Researcher: The target is Rpl7ae from Enterocytozoonidae: MEQREILSEKKSAVLFKLIGEYHNSKNIKKGINETIKAIKDGSALCVVLANDSVPMCLTDSITLLCEQQGTSYVYVQSKDSLGKACKLPLDTISVAIVEKKNEDNTRLNKDFSEFL

The starting binder is an antibody Fv: VH: QVQLQESGPGLVKPSETLSLTCTVSGGILSNPNVSWGWIRQPPGKGLEWIGSIDRSGTTTYNPSLKSRVTISVDTSKNQFSLKMNSMTAADTAVYYCARGLVGIFGGVSGLIRGLLDYWGQGTLVTVSS VL: QSALTQPPSVSGAPGQRVAISCTGSSALIGADNGVHWYQQLPRTAPKLLIYGNSKRPSGVPDRFSGSQSGTSASLVITGLQPEDEADYFCQSYDSSTKVYVFGTGTKVTVL

In silico complex, binder last:
């Protein structure tokens, strides 16, 4: 069984703030179907998954695709917190941080590389 | 499934330039979390990394080869290429292209970084007059 | 400059255990560096065998295992089979310089 490395609460808070900013600039895709599309079209800079999603096979299928395509992914603890960060009224188990085609993504890439 | 295939001439004359191309299928070169690399292996010897390129065109080269190596990417053809100047008999080798993972993969901290997970079949390049 | 050193050869009879060491600097092998292992059968491309020190990709038998301690990594083959006769390479990546480094290679001979 593969051990999940969950972002610390401090790093998760920073990530959630960035997700809110990226929601406003339309640099996120929300939910499993949109996440899969972003992985397949190469626009996903990183995928954010909730560790408390049940059943685990939902996020496991996304991480297998990420590994196949070479797309980065991280786990946060709570689907409730991820949903709130995305400005959704319901829980969210997956979000993709995405680049926009034919637009300047320099700040997005800089913010995320510093986040590490 | 991601597949890589090398193509180019199998014979190069001394002092001339080697030009190889790697065609990628089942994956996207513009993926922000991968690097695309060239590795060679002289007959009966070990593996030597030549250099790598990311989707932005940023290259890193083996310092021992840097002065005569250029790697480039053509995202429209989903290909990346190797040029190596001033070839000698010592450059006779099998040349491989490979995909390198340089992102973050949540179940394994930074331990997957630098993994070369897909390789081409390799192409023999002989340097001979 | 940076190197990963392996023994040139190891051997064992069928069913025996063999181990291959991979030693390097703290920049190449450490808590933040995963060591990857490749098997190369004669006249074939290297094939991923172990990654991130100890993880096996799908299709690799569990008689292959890996570990890391200090500035050393190890690949272990238990229950050695004739088809395990191959060259084995360790490899790491220095994320600060973005340089890939291969080990010197080890030939495994099955007696």
């Amino acid at each position: 069984m593969e051990q999940r490395e969950i972002l610390s609460e401090k790093k998760s808070a920073v990530l959630f703030k960035l997700i809110g900013e990226y929601h406003n600039s339309k640099n996120i895709k929300k939910g499993i179907n949109e996440t899969i599309k972003a992985i397949k079209d190469g626009s996903a800079l990183c995928v954010v998954l909730a560790n408390d999603s049940v059943p685990m096979c939902l996020t496991d299928s996304i991480t297998l695709l990420c590994e196949q395509q070479g797309t980065s992914y991280v786990y946060v603890q709570s689907k409730d917190s991820l949903g709130k960060a995305c400005k959704l009224p319901l829980d969210t188990i997956s979000v993709a941080i995405v680049e926009k085609k034919n637009e300047d993504n320099t700040r997005l890439n800089k913010d995320f590389s510093e986040f590490l | 499934q991601v597949q890589l295939q090398e193509s180019g001439p199998g014979l190069v004359k001394p002092s001339e330039t080697l030009s190889l191309t790697c065609t990628v299928s089942g994956g996207i070169l513009s993926n922000p979390n991968v690097s695309w690399g060239w590795i060679r292996q002289p007959p009966g010897k070990g593996l030597e990394w030549i250099g790598s390129i990311d989707r932005s065109g940023t290259t890193t080269y083996n310092p021992s080869l840097k002065s005569r190596v250029t790697i480039s990417v053509d995202t429209s053809k989903n290909q990346f290429s190797l040029k190596m100047n001033s070839m000698t008999a010592a450059d006779t080798a099998v040349y491989y292209c490979a995909r390198g993972l340089v992102g973050i993969f949540g179940g394994v901290s930074g331990l997957i970084r630098g993994l070369l997970d897909y390789w081409g079949q390799g192409t023999l390049v002989t340097v001979s007059s | 400059q940076s190197a990963l050193t392996q023994p040139p050869s190891v051997s064992g009879a069928p069913g025996q255990r063999v181990a291959i060491s991979c030693t390097g600097s703290s920049a190449l092998i450490g808590a933040d560096n995963g060591v990857h292992w490749y098997q190369q059968l004669p006249r074939t491309a290297p094939k991923l065998l172990i990654y991130g020190n100890s993880k096996r990709p799908s299709g690799v038998p569990d008689r292959f295992s890996g570990s890391q301690s200090g500035t050393s990594a190890s690949l272990v083959i238990t229950g050695l089979q004739p088809e395990d006769e191959a060259d084995y390479f360790c490899q790491s990546y220095d994320s600060s310089t973005k340089v890939y480094v291969f080990g010197t290679g080890t030939k495994v001979t099955v007696l």

Where do they meet?

Modeller: All structures and binding outcomes here are computed, not measured. HC and LC mark the antibody's heavy and light chains, each numbered sequentially; unmarked residues are the target's.

The site runs from a helix carrying Glu67 to Gln69, through a loop at Gly70 to Ser72, into a strand at Tyr73. CDR-H3 lies along this stretch, CDR-H1 meets the loop and nearby Asp41 and Leu45, and HC Arg55 in CDR-H2 forms a salt bridge with Glu99.

Researcher: Where does a variant with phenylalanine in place of HC Arg99 and leucine in place of HC Phe105 stand relative to the start?

Modeller: In CDR-H3, the arginine hydrogen-bonds to the backbone of Glu67 and Gln68, while HC Phe105 rests against Glu67, Gly70, Thr71 and Tyr73. The variant is predicted to fall far behind, with no reliable pose. Phenylalanine cannot replace arginine's hydrogen bonds, though either mutation could contribute.

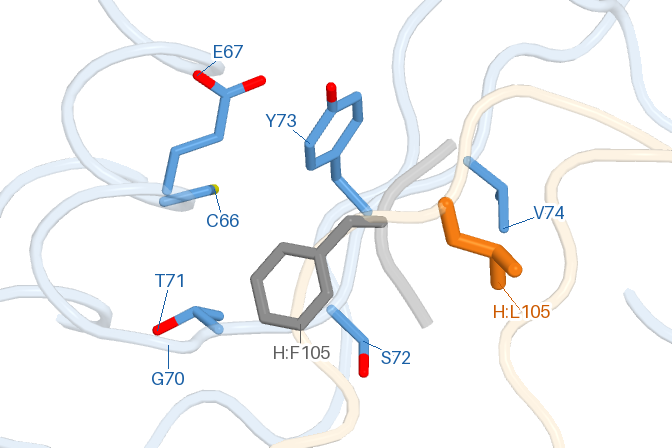
Leucine in place of HC Phe105, with the old side chain gray, the new orange, and target residues including Glu67 and Tyr73 blue. The close-ups each come from a single predicted structure, whose polar contacts are dashed; the text follows the consensus of the predictions, so the two can differ.

Researcher: Would serine in place of HC Arg99 and arginine in place of HC Gly106 bind less well than the running best?

Modeller: HC Arg99 holds the helix, and the glycine pairs backbone to backbone with Glu5 and Tyr73. Yes, predicted binding is far weaker, and no dependable complex emerges. Serine is probably too short to reach the helix, and the new arginine may crowd the pairing.

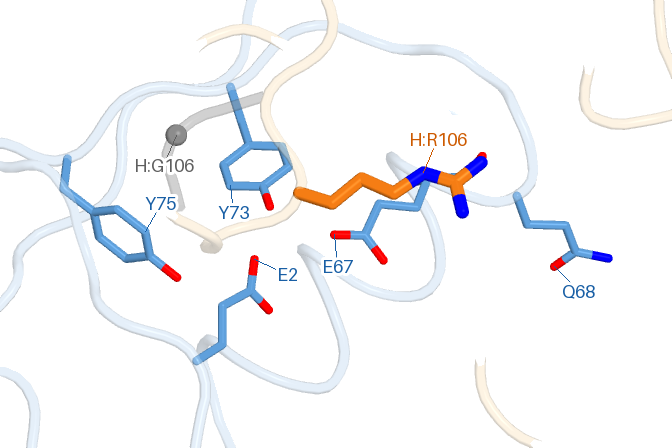
Arginine in place of HC Gly106, overlaid on the earlier pose near Glu67, Tyr73 and Tyr75.

Researcher: Does threonine in place of HC Val34, with serine in place of HC Phe105, sacrifice binding strength?

Modeller: The valine, in CDR-H1, lies against Gly70, as does the phenylalanine. No, predicted strength is about preserved, and the start remains the running best. Threonine, similar in shape to valine, keeps Gly70, while serine touches only Tyr73. The aromatic ring appears dispensable.

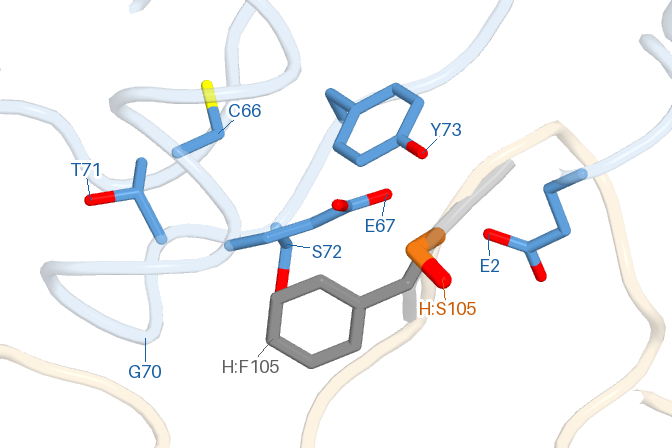
Serine in place of HC Phe105, near Glu67, Gly70 and Tyr73.

Researcher: Would tyrosine in place of HC Gly27 and aspartate in place of HC Ser109 be preferred?

Modeller: The CDR-H1 glycine grazes Gln69, and the CDR-H3 serine has no steady contact. No, the running best is predicted to bind far better. The variant cannot be placed confidently, so crowding by tyrosine or repulsion of aspartate by this acidic site is only a guess.

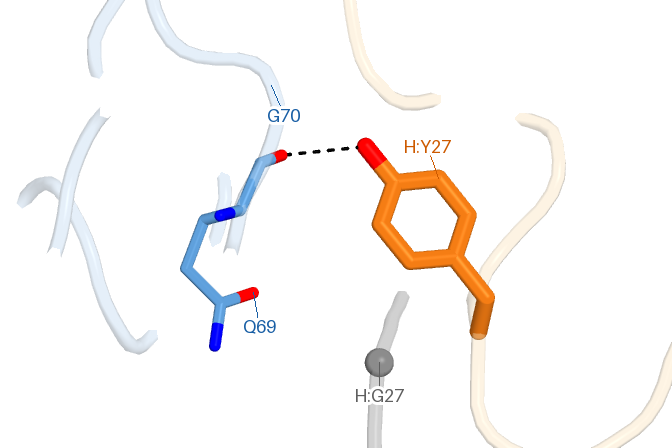
Tyrosine in place of HC Gly27, near Gln69 and Gly70.

Researcher: What would you anticipate from aspartate in place of HC Gly106 and lysine in place of HC Arg113?

Modeller: The glycine bonds to Glu5 and Tyr73, and the arginine, also in CDR-H3, brushes Leu116. An improvement is predicted, so both mutations enter the running best. Aspartate leans on Tyr73 without those backbone bonds, lysine has no steady partner, and HC Phe105 stops packing against Tyr73. These contacts do not explain the gain.

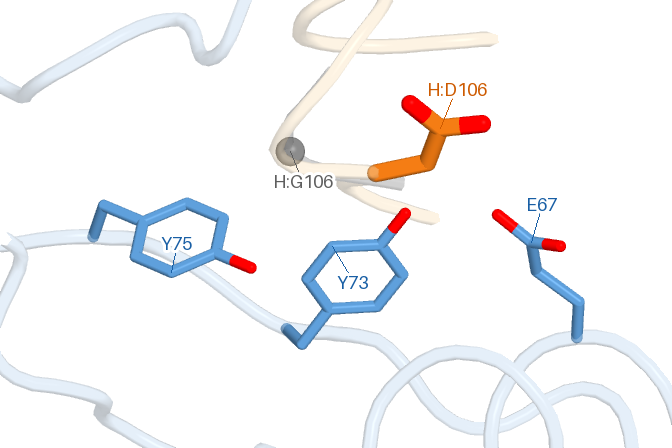
Aspartate in place of HC Gly106, near Glu67, Tyr73 and Tyr75.

Researcher: Consider leucine in place of HC Val108 and arginine in place of HC Leu111, both in CDR-H3. Do they raise, lower or preserve binding?

Modeller: The valine sits against Glu2, and HC Leu111 skims Leu116. They lower predicted binding. The new leucine only grazes Glu5 and the arginine finds no lasting partner, so the lost Glu2 contact may matter.

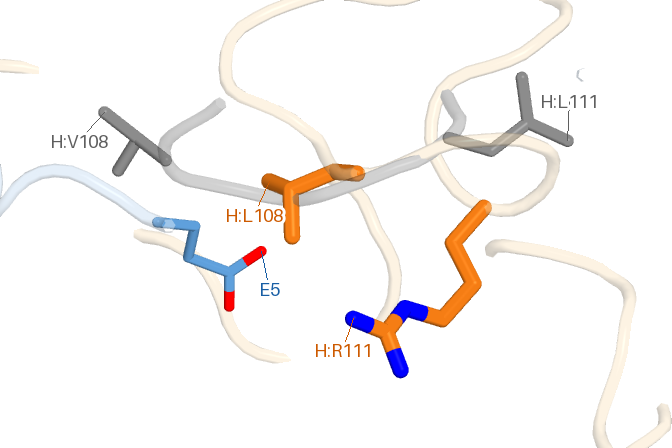
Leucine and arginine in place of HC Val108 and HC Leu111 near Glu5, with the old binder overlaid on the new pose.

Researcher: Where does arginine in place of HC Gly107, with glutamate in place of LC Arg56, stand?

Modeller: In the running best, this glycine now makes the backbone bonds to Glu5 and Tyr73; LC Arg56, in CDR-L2, has no steady contact. The variant is predicted to fall behind. The new arginine packs against Tyr73 and forms a salt bridge with Glu67, HC Arg99 adds a bond to Gln69, and the glutamate stays unengaged. Losing the backbone pairing may outweigh those gains.

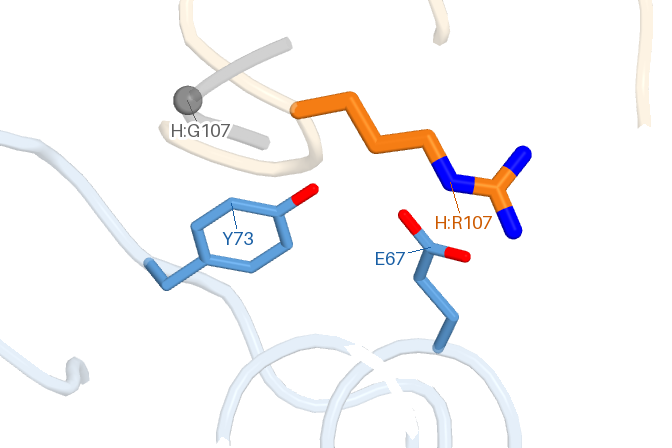
Arginine in place of HC Gly107 near Glu67 and Tyr73, with the old binder overlaid on the new pose.

Researcher: Would proline in place of HC Ile28 and glutamine in place of HC Val108 bind less well?

Modeller: The CDR-H1 isoleucine lightly touches Lys40, Asp41, Gly42 and Gln69, and the valine meets Glu2. Yes, less well by prediction. Proline keeps those light contacts except Asp41, and glutamine merely brushes Glu5. Lost Glu2 packing is again a possible cause, as is proline's rigidity.

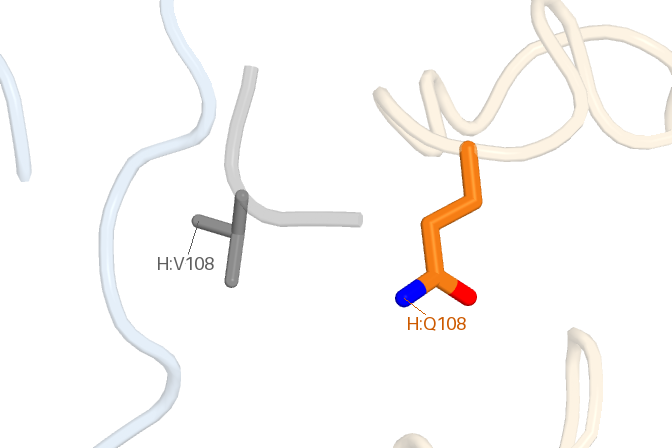
Glutamine in place of HC Val108, with the old binder overlaid on the new pose and no target residue close enough to draw.

Researcher: Does isoleucine in place of HC Arg99, with threonine in place of HC Val108, sacrifice strength?

Modeller: The old residues engage the helix backbone and Glu2, respectively. Yes, much predicted strength is sacrificed, leaving no trustworthy pose. Threonine keeps valine's shape, which makes the missing arginine bonds the likelier cause.

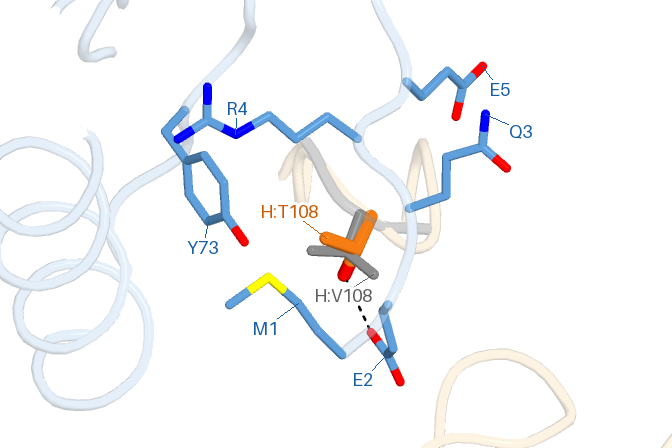
Threonine in place of HC Val108, near Glu2, Glu5 and Tyr73.

Researcher: Take valine in place of HC Ile28, histidine in place of HC Arg99, aspartate in place of HC Phe105 and arginine in place of HC Val108. Would that be preferred?

Modeller: HC Phe105 currently bonds through its backbone to Ser72 and Tyr73 and rests on Val74; the others meet the Asp41 patch, the helix and Glu2. No, predictions strongly favor the running best. The variant's placement is uncertain. Histidine lacks arginine's reach, but four mutations obscure the cause.

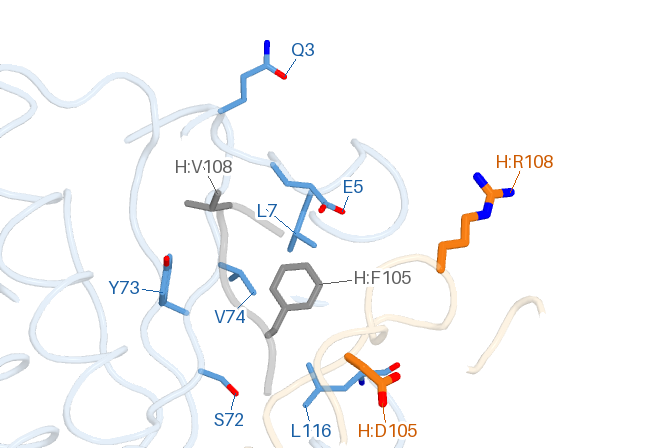
Aspartate and arginine in place of HC Phe105 and HC Val108, overlaid on the earlier pose near Glu5, Tyr73 and Val74.

Researcher: What would you anticipate from valine in place of HC Thr60, asparagine in place of HC Val102, glycine in place of HC Asp106 and isoleucine in place of LC Tyr100?

Modeller: The aspartate leans on Tyr73; the others, in CDR-H2, CDR-H3 and CDR-L3, have no steady contact. The prediction is an improvement, and all four carry forward. The restored glycine pairs with Tyr73's backbone, HC Phe105 regains packing against Glu67 and Tyr73, and the other three remain unengaged. Glycine may help seat the loop, but aspartate also featured in an improvement, so the credit is unresolved.

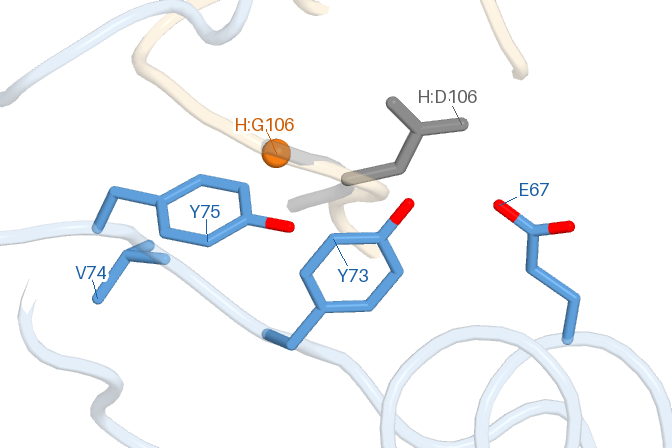
Glycine in place of HC Asp106, near Glu67, Tyr73 and Tyr75.

Researcher: Consider serine in place of HC Asn31 and tyrosine in place of HC Ser35, both in CDR-H1. Does binding rise, fall or hold?

Modeller: The asparagine hydrogen-bonds to Gln69's backbone, while HC Ser35 has no regular partner. Predicted binding falls. The new serine only skims Gly42 and Gln69, probably too short to keep the bond, and tyrosine adds no steady contact.

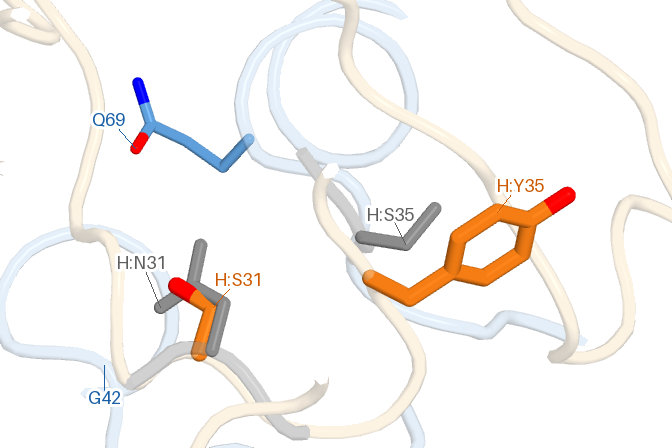
Serine and tyrosine in place of HC Asn31 and HC Ser35, with Gly42 and Gln69.

Researcher: Take aspartate in place of HC Asn33, lysine in place of HC Val34, alanine in place of HC Gly103 and methionine in place of HC Ile104. Where does that stand?

Modeller: The asparagine bonds to Ser72 and Leu45's backbone, the valine meets Gly70, and the glycine grazes Ser72. The isoleucine touches Leu116, its backbone bonding to Ser72 and Tyr73. The variant is predicted to be far behind, without a credible pose. Burying two new charges against the target's loop may be costly, though no mutation is isolated.

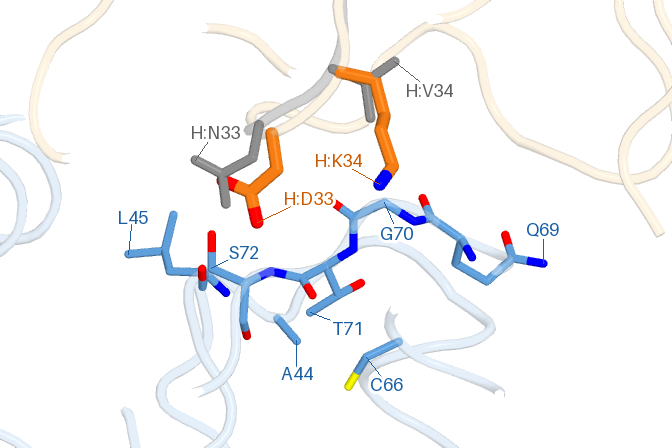
Aspartate and lysine in place of HC Asn33 and HC Val34, overlaid on the earlier pose near Leu45, Gly70 and Ser72.

Researcher: Would alanine in place of HC Pro32 and asparagine in place of HC Arg99 bind less well?

Modeller: The proline rests on Leu45, and the arginine now bonds to the backbone of Glu67, Gln68 and Gln69. Yes, modelled binding is far weaker. Alanine hardly reaches Leu45, asparagine has no steady contact, and HC Val34 leaves Gly70, although HC Asn33 and HC Leu101 gain contacts there. Arginine's long, positive side chain probably suits the exposed carbonyls at the helix end.

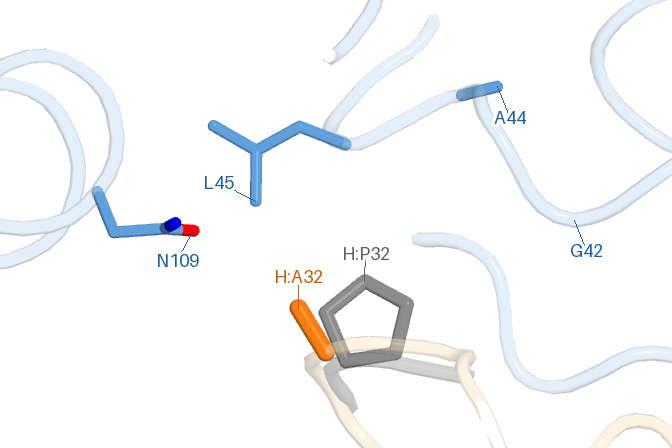
Alanine in place of HC Pro32, near Gly42, Leu45 and Asn109.

Researcher: Take valine in place of HC Ile104, tyrosine in place of HC Phe105, asparagine in place of HC Ser109 and arginine in place of LC Lys55. Is strength sacrificed?

Modeller: The isoleucine engages Ser72, Tyr73 and Leu116, and the phenylalanine Glu67, Gly70 and Tyr73. The serine brushes Glu5, and the lysine forms a salt bridge with Glu2. No, predicted strength is about preserved, and the running best stays. Valine keeps isoleucine's contacts, tyrosine bonds to Gly70's backbone, and HC Gly106 regains Glu5. The new asparagine and arginine only graze Leu116 and Gln3, and the salt bridge and HC Asn33's bond to Leu45 disappear. Gains and losses plausibly cancel.

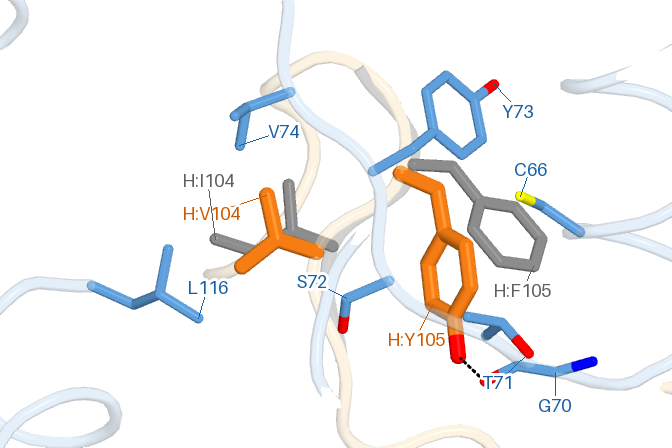
Valine and tyrosine in place of HC Ile104 and HC Phe105, near Gly70, Tyr73 and Leu116.

Researcher: Would alanine in place of HC Ile28 and isoleucine in place of LC Tyr51 be preferred?

Modeller: HC Ile28 now packs against Asp41, and the framework tyrosine skims Glu67. No, the running best is predicted to bind better. Alanine only brushes Gln69 and the new isoleucine has no steady contact. The lost packing may matter, even though HC Phe105 picks up Thr71.

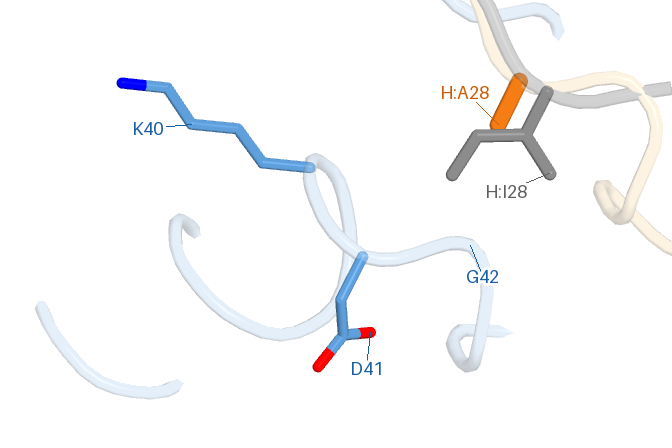
Alanine in place of HC Ile28, near Lys40, Asp41 and Gly42.

Researcher: What would you anticipate from aspartate in place of both HC Asn31 and HC Gly107, glycine in place of HC Asn33 and methionine in place of HC Phe105?

Modeller: The asparagines bond to Gln69, Leu45 and Ser72, and the phenylalanine covers Glu67, Gly70 and Tyr73. HC Gly107 lightly touches Glu5, Leu7, Tyr73 and Val74. A steep decline is predicted, with no reliable pose. Lost hydrogen bonds and extra negative charge near an acidic surface are plausible causes.

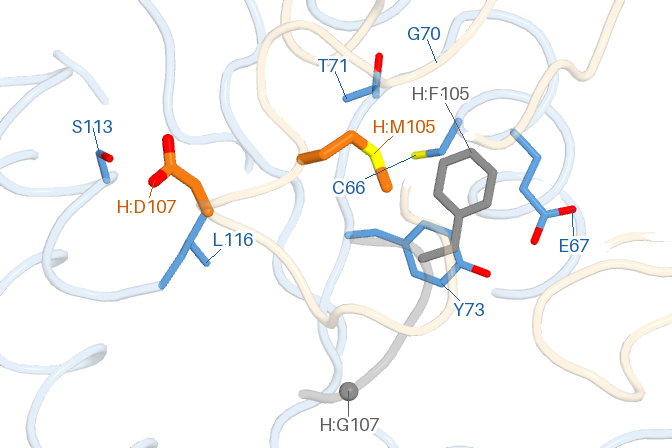
Methionine and aspartate in place of HC Phe105 and HC Gly107, overlaid on the earlier pose near Glu67, Tyr73 and Leu116.

Researcher: Which design is best overall?

Modeller: The one carrying HC Val60, HC Asn102, HC Lys113 and LC Ile100, with HC Gly106 restored: VH: QVQLQESGPGLVKPSETLSLTCTVSGGILSNPNVSWGWIRQPPGKGLEWIGSIDRSGTTVYNPSLKSRVTISVDTSKNQFSLKMNSMTAADTAVYYCARGLNGIFGGVSGLIKGLLDYWGQGTLVTVSS VL: QSALTQPPSVSGAPGQRVAISCTGSSALIGADNGVHWYQQLPRTAPKLLIYGNSKRPSGVPDRFSGSQSGTSASLVITGLQPEDEADYFCQSYDSSTKVIVFGTGTKVTVL

It is predicted to bind far better than the start, with moderate confidence in its interface. None of its four mutations steadily touches the target, so any benefit is presumably indirect.

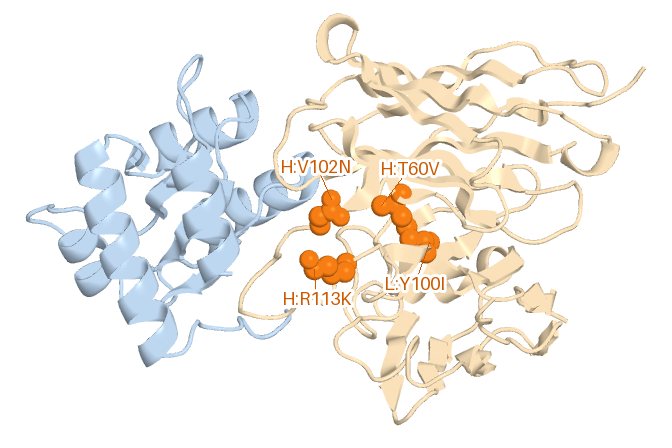
The final complex, with the target pale blue, the binder pale orange and side chains that differ from the start as orange spheres.

Researcher: What does this target want from a binder?

Modeller: The predictions favor hydrogen bonds to its backbone, although every mutation comes with others, so single roles are inferred. The strongest case is HC Arg99 at the helix end: every variant replacing it fares far worse. They also favor neutral amides at HC Asn31 and HC Asn33, CDR-H3 backbone pairing with Tyr73, and a flexible HC Gly107.

Nonpolar packing appears useful from HC Ile28 and HC Pro32, and valine is preferred at HC position 108. Branched side chains suit HC positions 34 and 104, while HC position 105 tolerates serine or tyrosine. HC Arg55 pairs with Glu99 in the final design, but its importance is untested. The predictions discourage shortening the CDR-H1 contact residues, putting charges against the Gly70 loop, or trading backbone pairing for a salt bridge.